# Fitting a minibinder to a hydrogenase maturation protease

How do you cover a greasy patch of protein when its rim is lined with charges? Leucine, valine and methionine side chains invite a nonpolar partner, but any binder that reaches them also comes up against aspartates, lysines and histidines, which are costly to strip of water. That was the problem posed by this site on a hydrogenase maturation protease from Pirellulaceae.

The target sequence: MNNPTPHTCLIGLGSPHGDDQFGWAVVDRLATMELSHVTLTKSEHPVDILGVLDANERVIVVDAAEGLPPDEPIRKLQIANEIDIRFFHETPHRGTHDMGLESVFRLARSLKKPTDHVTLWVGNGEQFEPFSLMSATTQSNSVRCAELIASEVSDA

The starting design, a minibinder of 67 residues: MKYRALAKFNDENTDPAADFLLAFYKELRKKNISFDILFGDDSFEFEFDAPSFEYEYDGLDFELEEL

Computed backbone of the complex, before any changes:
Amino acid sequence: MNNPTPHTCLIGLGSPHGDDQFGWAVVDRLATMELSHVTLTKSEHPVDILGVLDANERVIVVDAAEGLPPDEPIRKLQIANEIDIRFFHETPHRGTHDMGLESVFRLARSLKKPTDHVTLWVGNGEQFEPFSLMSATTQSNSVRCAELIASEVSDA
Amino acid sequence: MKYRALAKFNDENTDPAADFLLAFYKELRKKNISFDILFGDDSFEFEFDAPSFEYEYDGLDFELEEL
């Protein structure tokens, strides 16, 4: 019986609408870094998280948010941390997702799926016009976010 | 037509409930159906509009109702 190498799954959530592309842009940037121990996925659907919780040693979710302070436009949250959970619930999230990210994590816990290995990274979005480009600020934040994530997953 | 799909689960069938949720979600996405989802402590439901919709599932306490 083989013990598979531990693996990280990263899901970038987003839509094609302005700064809601943040998670997708983070995935695109990470893909250029040849991180062979990381599976990268883009999705519009937070429910896809449920399918990866059991099989991965680390799950990273990246999404856009509104209302982050100007001096902290990128924030890392641990879903198992009660203080971070409260911040997550109180910070607006935006997008065209049919099922909210908060709701997916509540459901995962009700279904007894593990969530203590999930890290959420959020980046501030300023505008969400249909099919528009990301703002320059959010684009820069996506590069910075990708660098932070790459550093964390490479330190193993 | 407006539909309501309600699934109830308990501590004994959380894996089948998760499988149902993912399968049902994918079915709605495949048909390009927008929906709302609501959660209780031991249940979840989808509300959506479709011209018609049929779905059968035996492994869970599941109801599909046209409203």

Every structure and outcome here was predicted by a structural model, so treat them as plausible but untested by experiment.

Let me orient you. In the starting model, the binder's first helix lay against the target's His45, Val47, Leu50 and Leu107, while its second strand met Met99, Ser103 and Leu107. At one edge, the binder's Asp11 and Asp15 formed salt bridges with the target's Lys112 and Lys113. Each trial mutated the best binder so far, which I'll call the working design, and was judged against it.

## Trial 1: Thr14Glu

We began in the binder's first helix, where Thr14 rested against the target's Leu111 and Lys112. With Thr14Glu, predicted binding dropped, and the starting design stayed in place.

You might have expected glutamate to suit a neighboring lysine, but the model could not place this binder reliably. Perhaps a carboxylate sat poorly beside Leu111, though we had no contacts to confirm it.

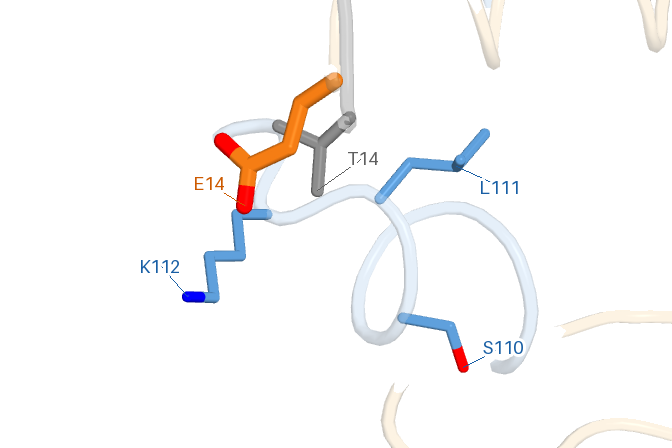
Thr14Glu beside the target's Ser110, Leu111 and Lys112, with the old side chain gray, the new one orange and target residues blue. Only one of the repeated predictions is pictured each time, with dashes for its possible hydrogen bonds; the text counts only contacts that most of the models share.

## Trial 2: Phe9Glu + Arg29Lys

The binder's Phe9, in a loop, lay against the target's Ser110 and Leu111, and its helical Arg29 leaned on the target's His45. Given Phe9Glu + Arg29Lys, computed binding fell sharply, and the pair was discarded.

No dependable pose emerged. Putting a charge where a ring had covered leucine looked like the harsher change, but the lysine could have contributed too.

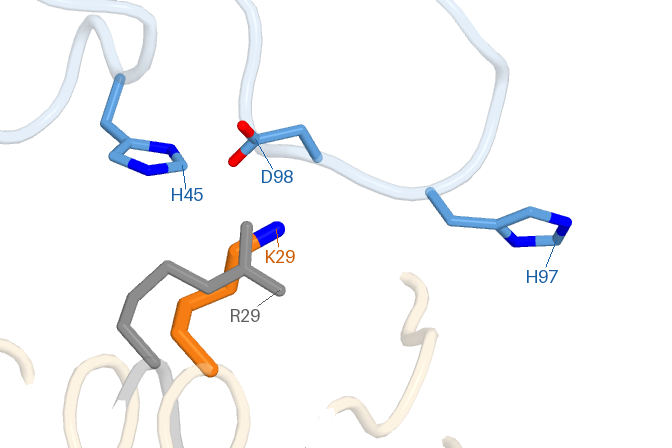
Arg29Lys with the target's His45, His97 and Asp98.

## Trial 3: Phe35Trp

Phe35, in a binder loop, only grazed the target's Asp98. The model suggested that Phe35Trp left affinity lower than before, so phenylalanine stayed.

The binder's position became uncertain. The larger indole may have crowded the target's loop or disturbed the binder's own packing, but that is conjecture.

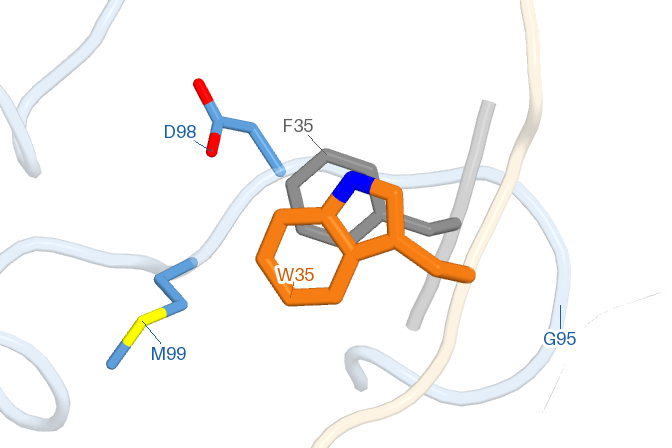
Phe35Trp with the target's Gly95, Asp98 and Met99.

## Trial 4: Phe35Trp + Asp41Asn

Tryptophan was tried again at the position near the target's Asp98, now with a change to the binder's Asp41, a loop residue that brushed the target's Ser110. Phe35Trp + Asp41Asn gave a looser predicted binder than the working design, and neither was kept.

Again the model settled on no clear arrangement. Removing the charge at position 41 evidently did not rescue the tryptophan.

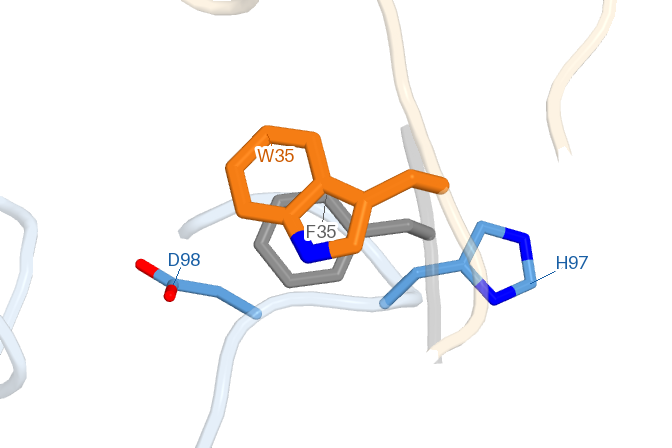
Phe35Trp with the target's His97 and Asp98.

## Trial 5: Ala17Met + Phe44Ile

Ala17, in the binder's first helix, just reached the target's Leu111, while Phe44, on the third strand, sat against the target's Leu107. With Ala17Met + Phe44Ile, modelled binding dropped steeply, and we still had the starting design.

There was no trustworthy complex to inspect. Both new residues were nonpolar, so shape was a likelier culprit than polarity: methionine may have been too long, or isoleucine too small to replace the ring.

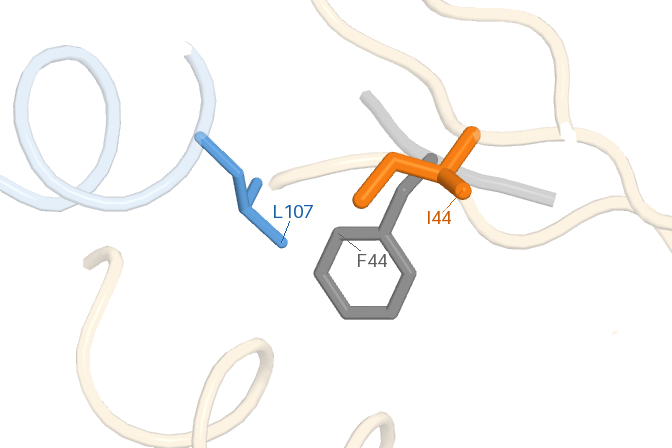
Phe44Ile with the target's Leu107.

## Trial 6: Leu22Ile + Lys26His

These positions were a turn apart on the binder's first helix. Leu22 touched the target's Leu50, and Lys26 had no consistent partner on the target. Given Leu22Ile + Lys26His, predicted binding rose, and this became the working design.

Ile22 kept the contact with Leu50. His26 settled against the target's His45 and hydrogen-bonded to its Asp48. An imidazole offers both a flat face and a hydrogen-bond donor, which plausibly suited that pair, although the gain cannot be divided between the mutations.

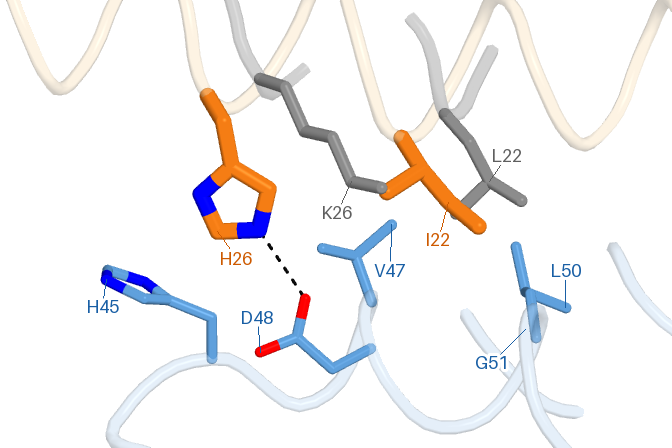
Leu22Ile + Lys26His with the target's His45, Val47, Asp48, Leu50 and Gly51.

## Trial 7: Phe39Arg

On the binder's second strand, Phe39 lay against the target's Leu107. The model suggested that Phe39Arg left affinity about where it was, and the working design stood.

Arg39 hydrogen-bonded to the target's Ser110, including its backbone. Elsewhere, the binder's Ile22 picked up the target's Val47, while its Tyr25 lost a hydrogen bond to the target's His45. The gains and losses may simply have cancelled.

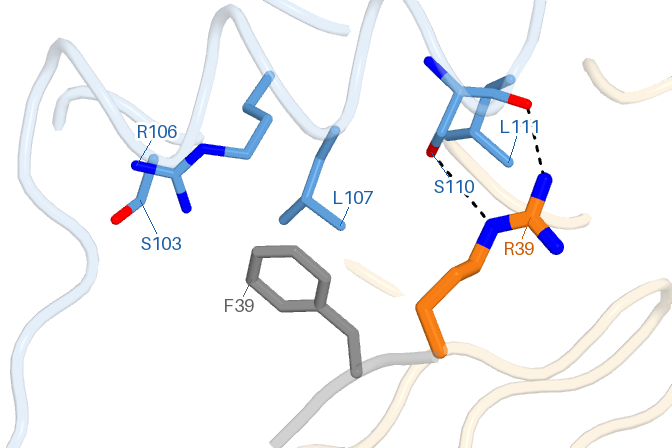
Phe39Arg with the target's Ser103, Arg106, Leu107, Ser110 and Leu111.

## Trial 8: Ile37Phe

On the same binder strand, Ile37 contacted the target's Met99. Ile37Phe produced a tighter predicted binder than the working design and was carried forward.

Phe37 retained Met99 and also reached the target's Leu107. Because this was a lone mutation, we can credit it directly. The longer, flatter side chain probably spanned nonpolar surface that isoleucine had left uncovered.

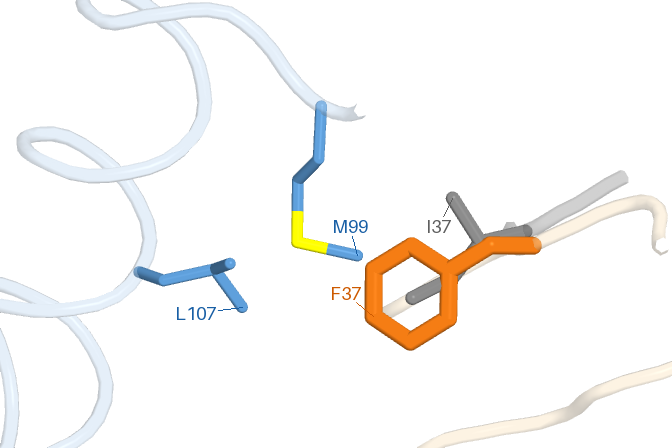
Ile37Phe with the target's Met99 and Leu107.

## Trial 9: Phe39Leu + Gly40Ala

The binder's Phe39 now rested on the target's Arg106 and Leu107, and Gly40, in the following loop, skimmed the target's Ser110. With Phe39Leu + Gly40Ala, computed binding held roughly steady, so the pair was not adopted.

Leu39 touched Leu107 and Ser110, while Ala40 made no lasting contact. The binder's Phe9 and Thr14 gained contact with the target's Ser110 and Lys112 respectively, and its Leu21 lost the target's Val47. The packing seemed to be redistributed without net benefit.

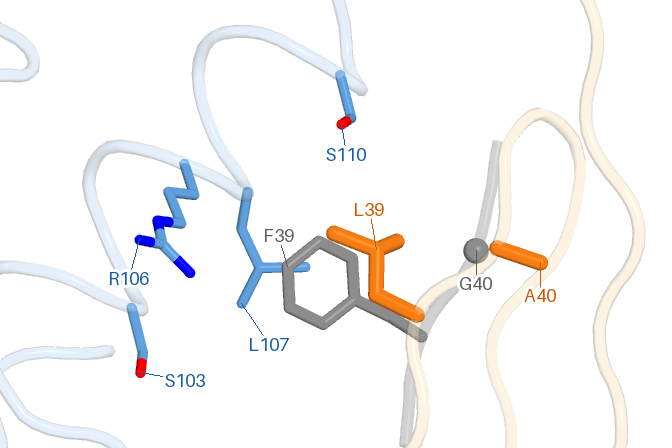
Phe39Leu + Gly40Ala with the target's Ser103, Arg106, Leu107 and Ser110.

## Trial 10: Phe39Leu

What about leucine alone, replacing the binder's ring beside the target's Arg106 and Leu107? Given Phe39Leu, predicted binding stayed about level, and the working design was unchanged.

Leu39 again met the target's Leu107 and Ser110. So an aromatic ring appeared dispensable here, and the alanine in the previous trial had apparently made little difference.

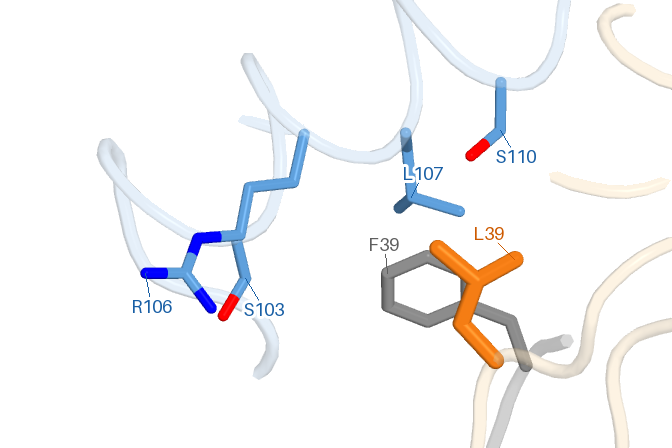
Phe39Leu with the target's Ser103, Arg106, Leu107 and Ser110.

## Trial 11: Phe39Lys

Next, that same binder phenylalanine, against the target's Arg106 and Leu107, became lysine. The model put affinity after Phe39Lys close to where it had been, and Phe39 remained.

Lys39 still touched Leu107, presumably through its methylene chain, although the binder's Leu21 lost contact with that residue. With arginine, leucine and lysine all tolerated, position 39 looked like an edge where a charged tip could escape burial.

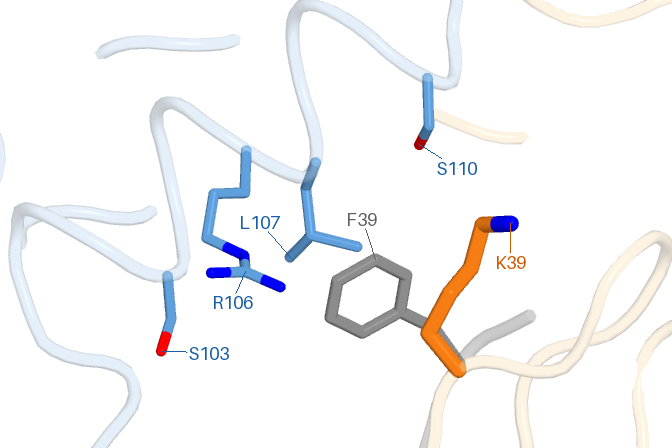
Phe39Lys with the target's Ser103, Arg106, Leu107 and Ser110.

## Trial 12: Thr14Arg + Gly40Asn

The binder's Thr14 lay against the target's Leu111 and hydrogen-bonded to its backbone, while Gly40 made only glancing contact with the target's Ser110. Thr14Arg + Gly40Asn yielded a tighter modelled binder, which became the working design.

Arg14 lay along the target's Lys112, and Asn40 still only skirted Ser110. The binder's Phe9 gained Ser110, and its Leu21 lost the target's Val47. These contacts did not clearly explain the improvement or assign it to either mutation. But notice that arginine beside lysine belonged to a favored design, whereas glutamate there had fared poorly. Counting charges would have misled us.

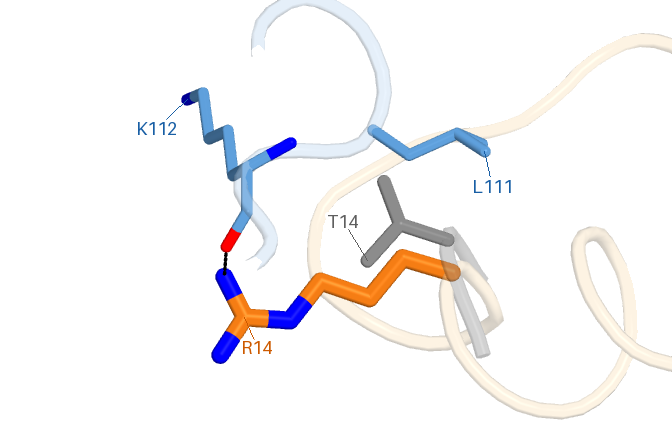
Thr14Arg with the target's Leu111 and Lys112.

## Trial 13: His26Phe

Back on the binder's helix, His26 touched the target's His45 and hydrogen-bonded to its Asp48. With His26Phe, binding dropped according to the model, so histidine was retained.

Phe26 contacted the target's His45, Val47 and Asp48, but it could offer no hydrogen bond. Covering a carboxylate without giving it a polar partner probably cost more than the added packing returned.

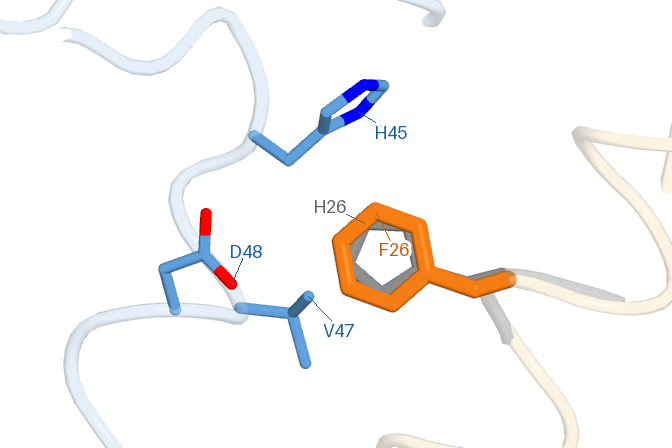
His26Phe with the target's His45, Val47 and Asp48.

## Trial 14: Arg14Thr + Tyr25His

The binder's Arg14 lay against the target's Lys112. Its helical Tyr25 hydrogen-bonded to the target's His45 and nestled against His45, Val47 and Met99. Given Arg14Thr + Tyr25His, predicted binding fell a long way, and both were rejected.

Thr14 recovered its packing and backbone hydrogen bond with the target's Leu111. His25 kept the same packing partners but hydrogen-bonded to the target's Asp98 instead. Elsewhere, the binder's Leu21, Ile22 and Phe44 gained nonpolar contacts, and its Phe9 lost the target's Ser110. A smaller, more polar ring may have covered Val47 and Met99 less well, though removing Arg14 could also have mattered.

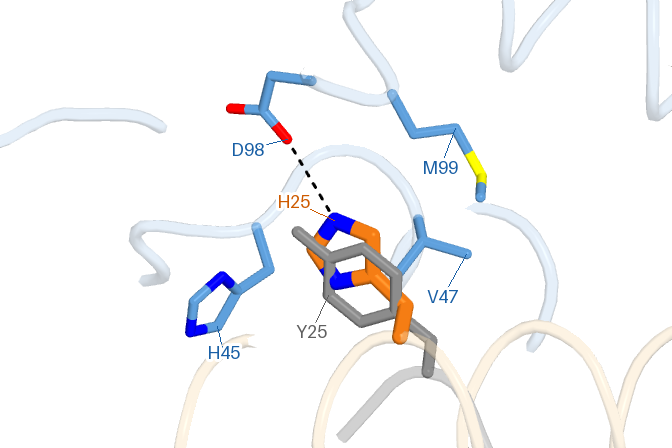
Tyr25His with the target's His45, Val47, Asp98 and Met99.

## Trial 15: Tyr25Phe + Arg29Ile

The binder's Tyr25 had its hydrogen bond to the target's His45 and its packing around Val47 and Met99. A turn away, Arg29 touched His45 and formed a salt bridge with the target's Asp98. The model suggested that Tyr25Phe + Arg29Ile left affinity far lower than before, and the working design stood.

Phe25 kept only Val47 and Met99, and Ile29 only His45. The binder's Phe44 gained the target's Leu111, while its Phe9 lost Ser110. Removing the hydrogen bond and salt bridge together was the likely cause. I would not blame the hydroxyl alone, since its bond had also vanished in trial 7 with no net predicted penalty.

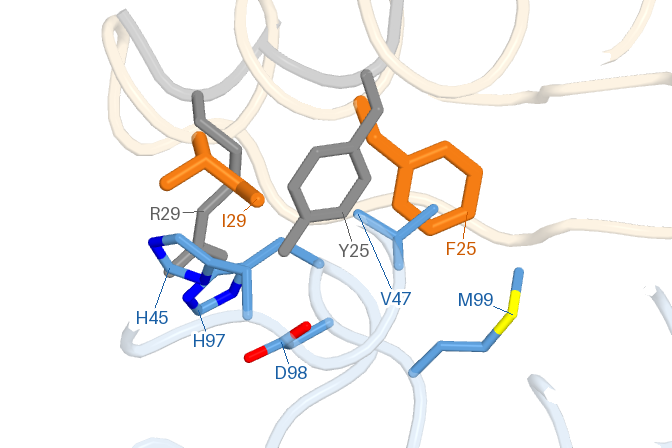
Tyr25Phe + Arg29Ile with the target's His45, Val47, His97, Asp98 and Met99.

## Trial 16: Leu21Ile

In the binder's first helix, Leu21 sat against the target's Leu107. Leu21Ile gave a tighter predicted binder than the working design and was kept.

Ile21 touched the same leucine, and farther off, the binder's Asp41 gained a hydrogen bond to the target's Ser110. Moving the side chain's branch point may have subtly reseated the binder, but the local contacts offered no clear explanation.

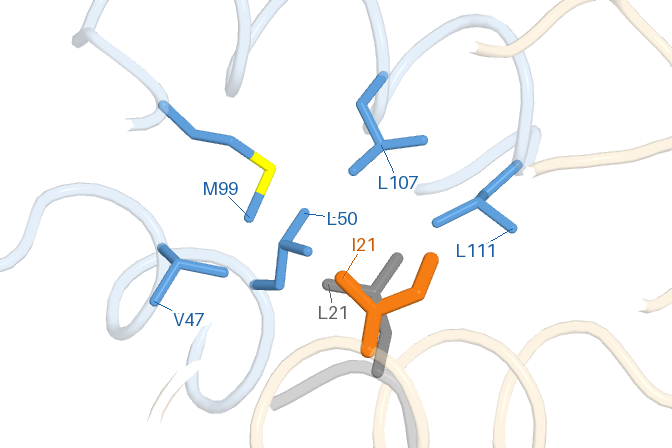
Leu21Ile with the target's Val47, Leu50, Met99, Leu107 and Leu111.

## What this target wants

That left us with the best design overall, carrying Thr14Arg + Leu21Ile + Leu22Ile + Lys26His + Ile37Phe + Gly40Asn. It was predicted to bind far better than the start, and the model was confident of its interface.

The final sequence: MKYRALAKFNDENRDPAADFIIAFYHELRKKNISFDFLFNDDSFEFEFDAPSFEYEYDGLDFELEEL

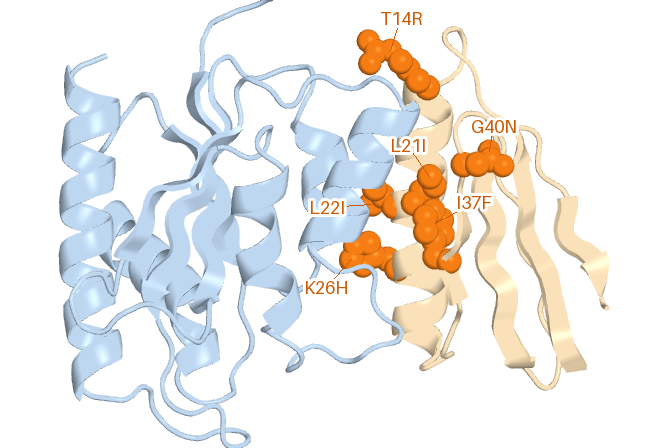
The whole final complex, with the target pale blue, the binder pale orange and side chains that differ from the start as orange spheres.

So how did we cover the greasy patch? The predictions favored well-fitted nonpolar side chains in the middle: the binder's Ile21 on the target's Leu107, Ile22 on Leu50, and Phe37 across Met99 and Leu107.

Around the target's His45, they favored side chains able to make polar bonds. The binder's Tyr25 combined packing with a hydrogen bond to His45, His26 hydrogen-bonded to Asp48, and Arg29 paired with Asp98. At the other edge, the binder's Phe9 and Arg14 covered the target's Leu111, with Arg14 also bonding to the backbone of Lys112. Its Asp11 and Asp15 paired with Lys112 and Lys113, although those aspartates were never varied. Binder position 39 was forgiving, accepting aromatic, aliphatic and positively charged residues.

The predictions argued against glutamate at binder position 14, tryptophan at 35 and phenylalanine at 26. They also counselled caution in replacing Phe9, Ala17, Tyr25, Arg29 or Phe44, though those were only changed in pairs. Above all, they favored covering the target's nonpolar center while keeping polar partners for its His45, Asp48 and Asp98.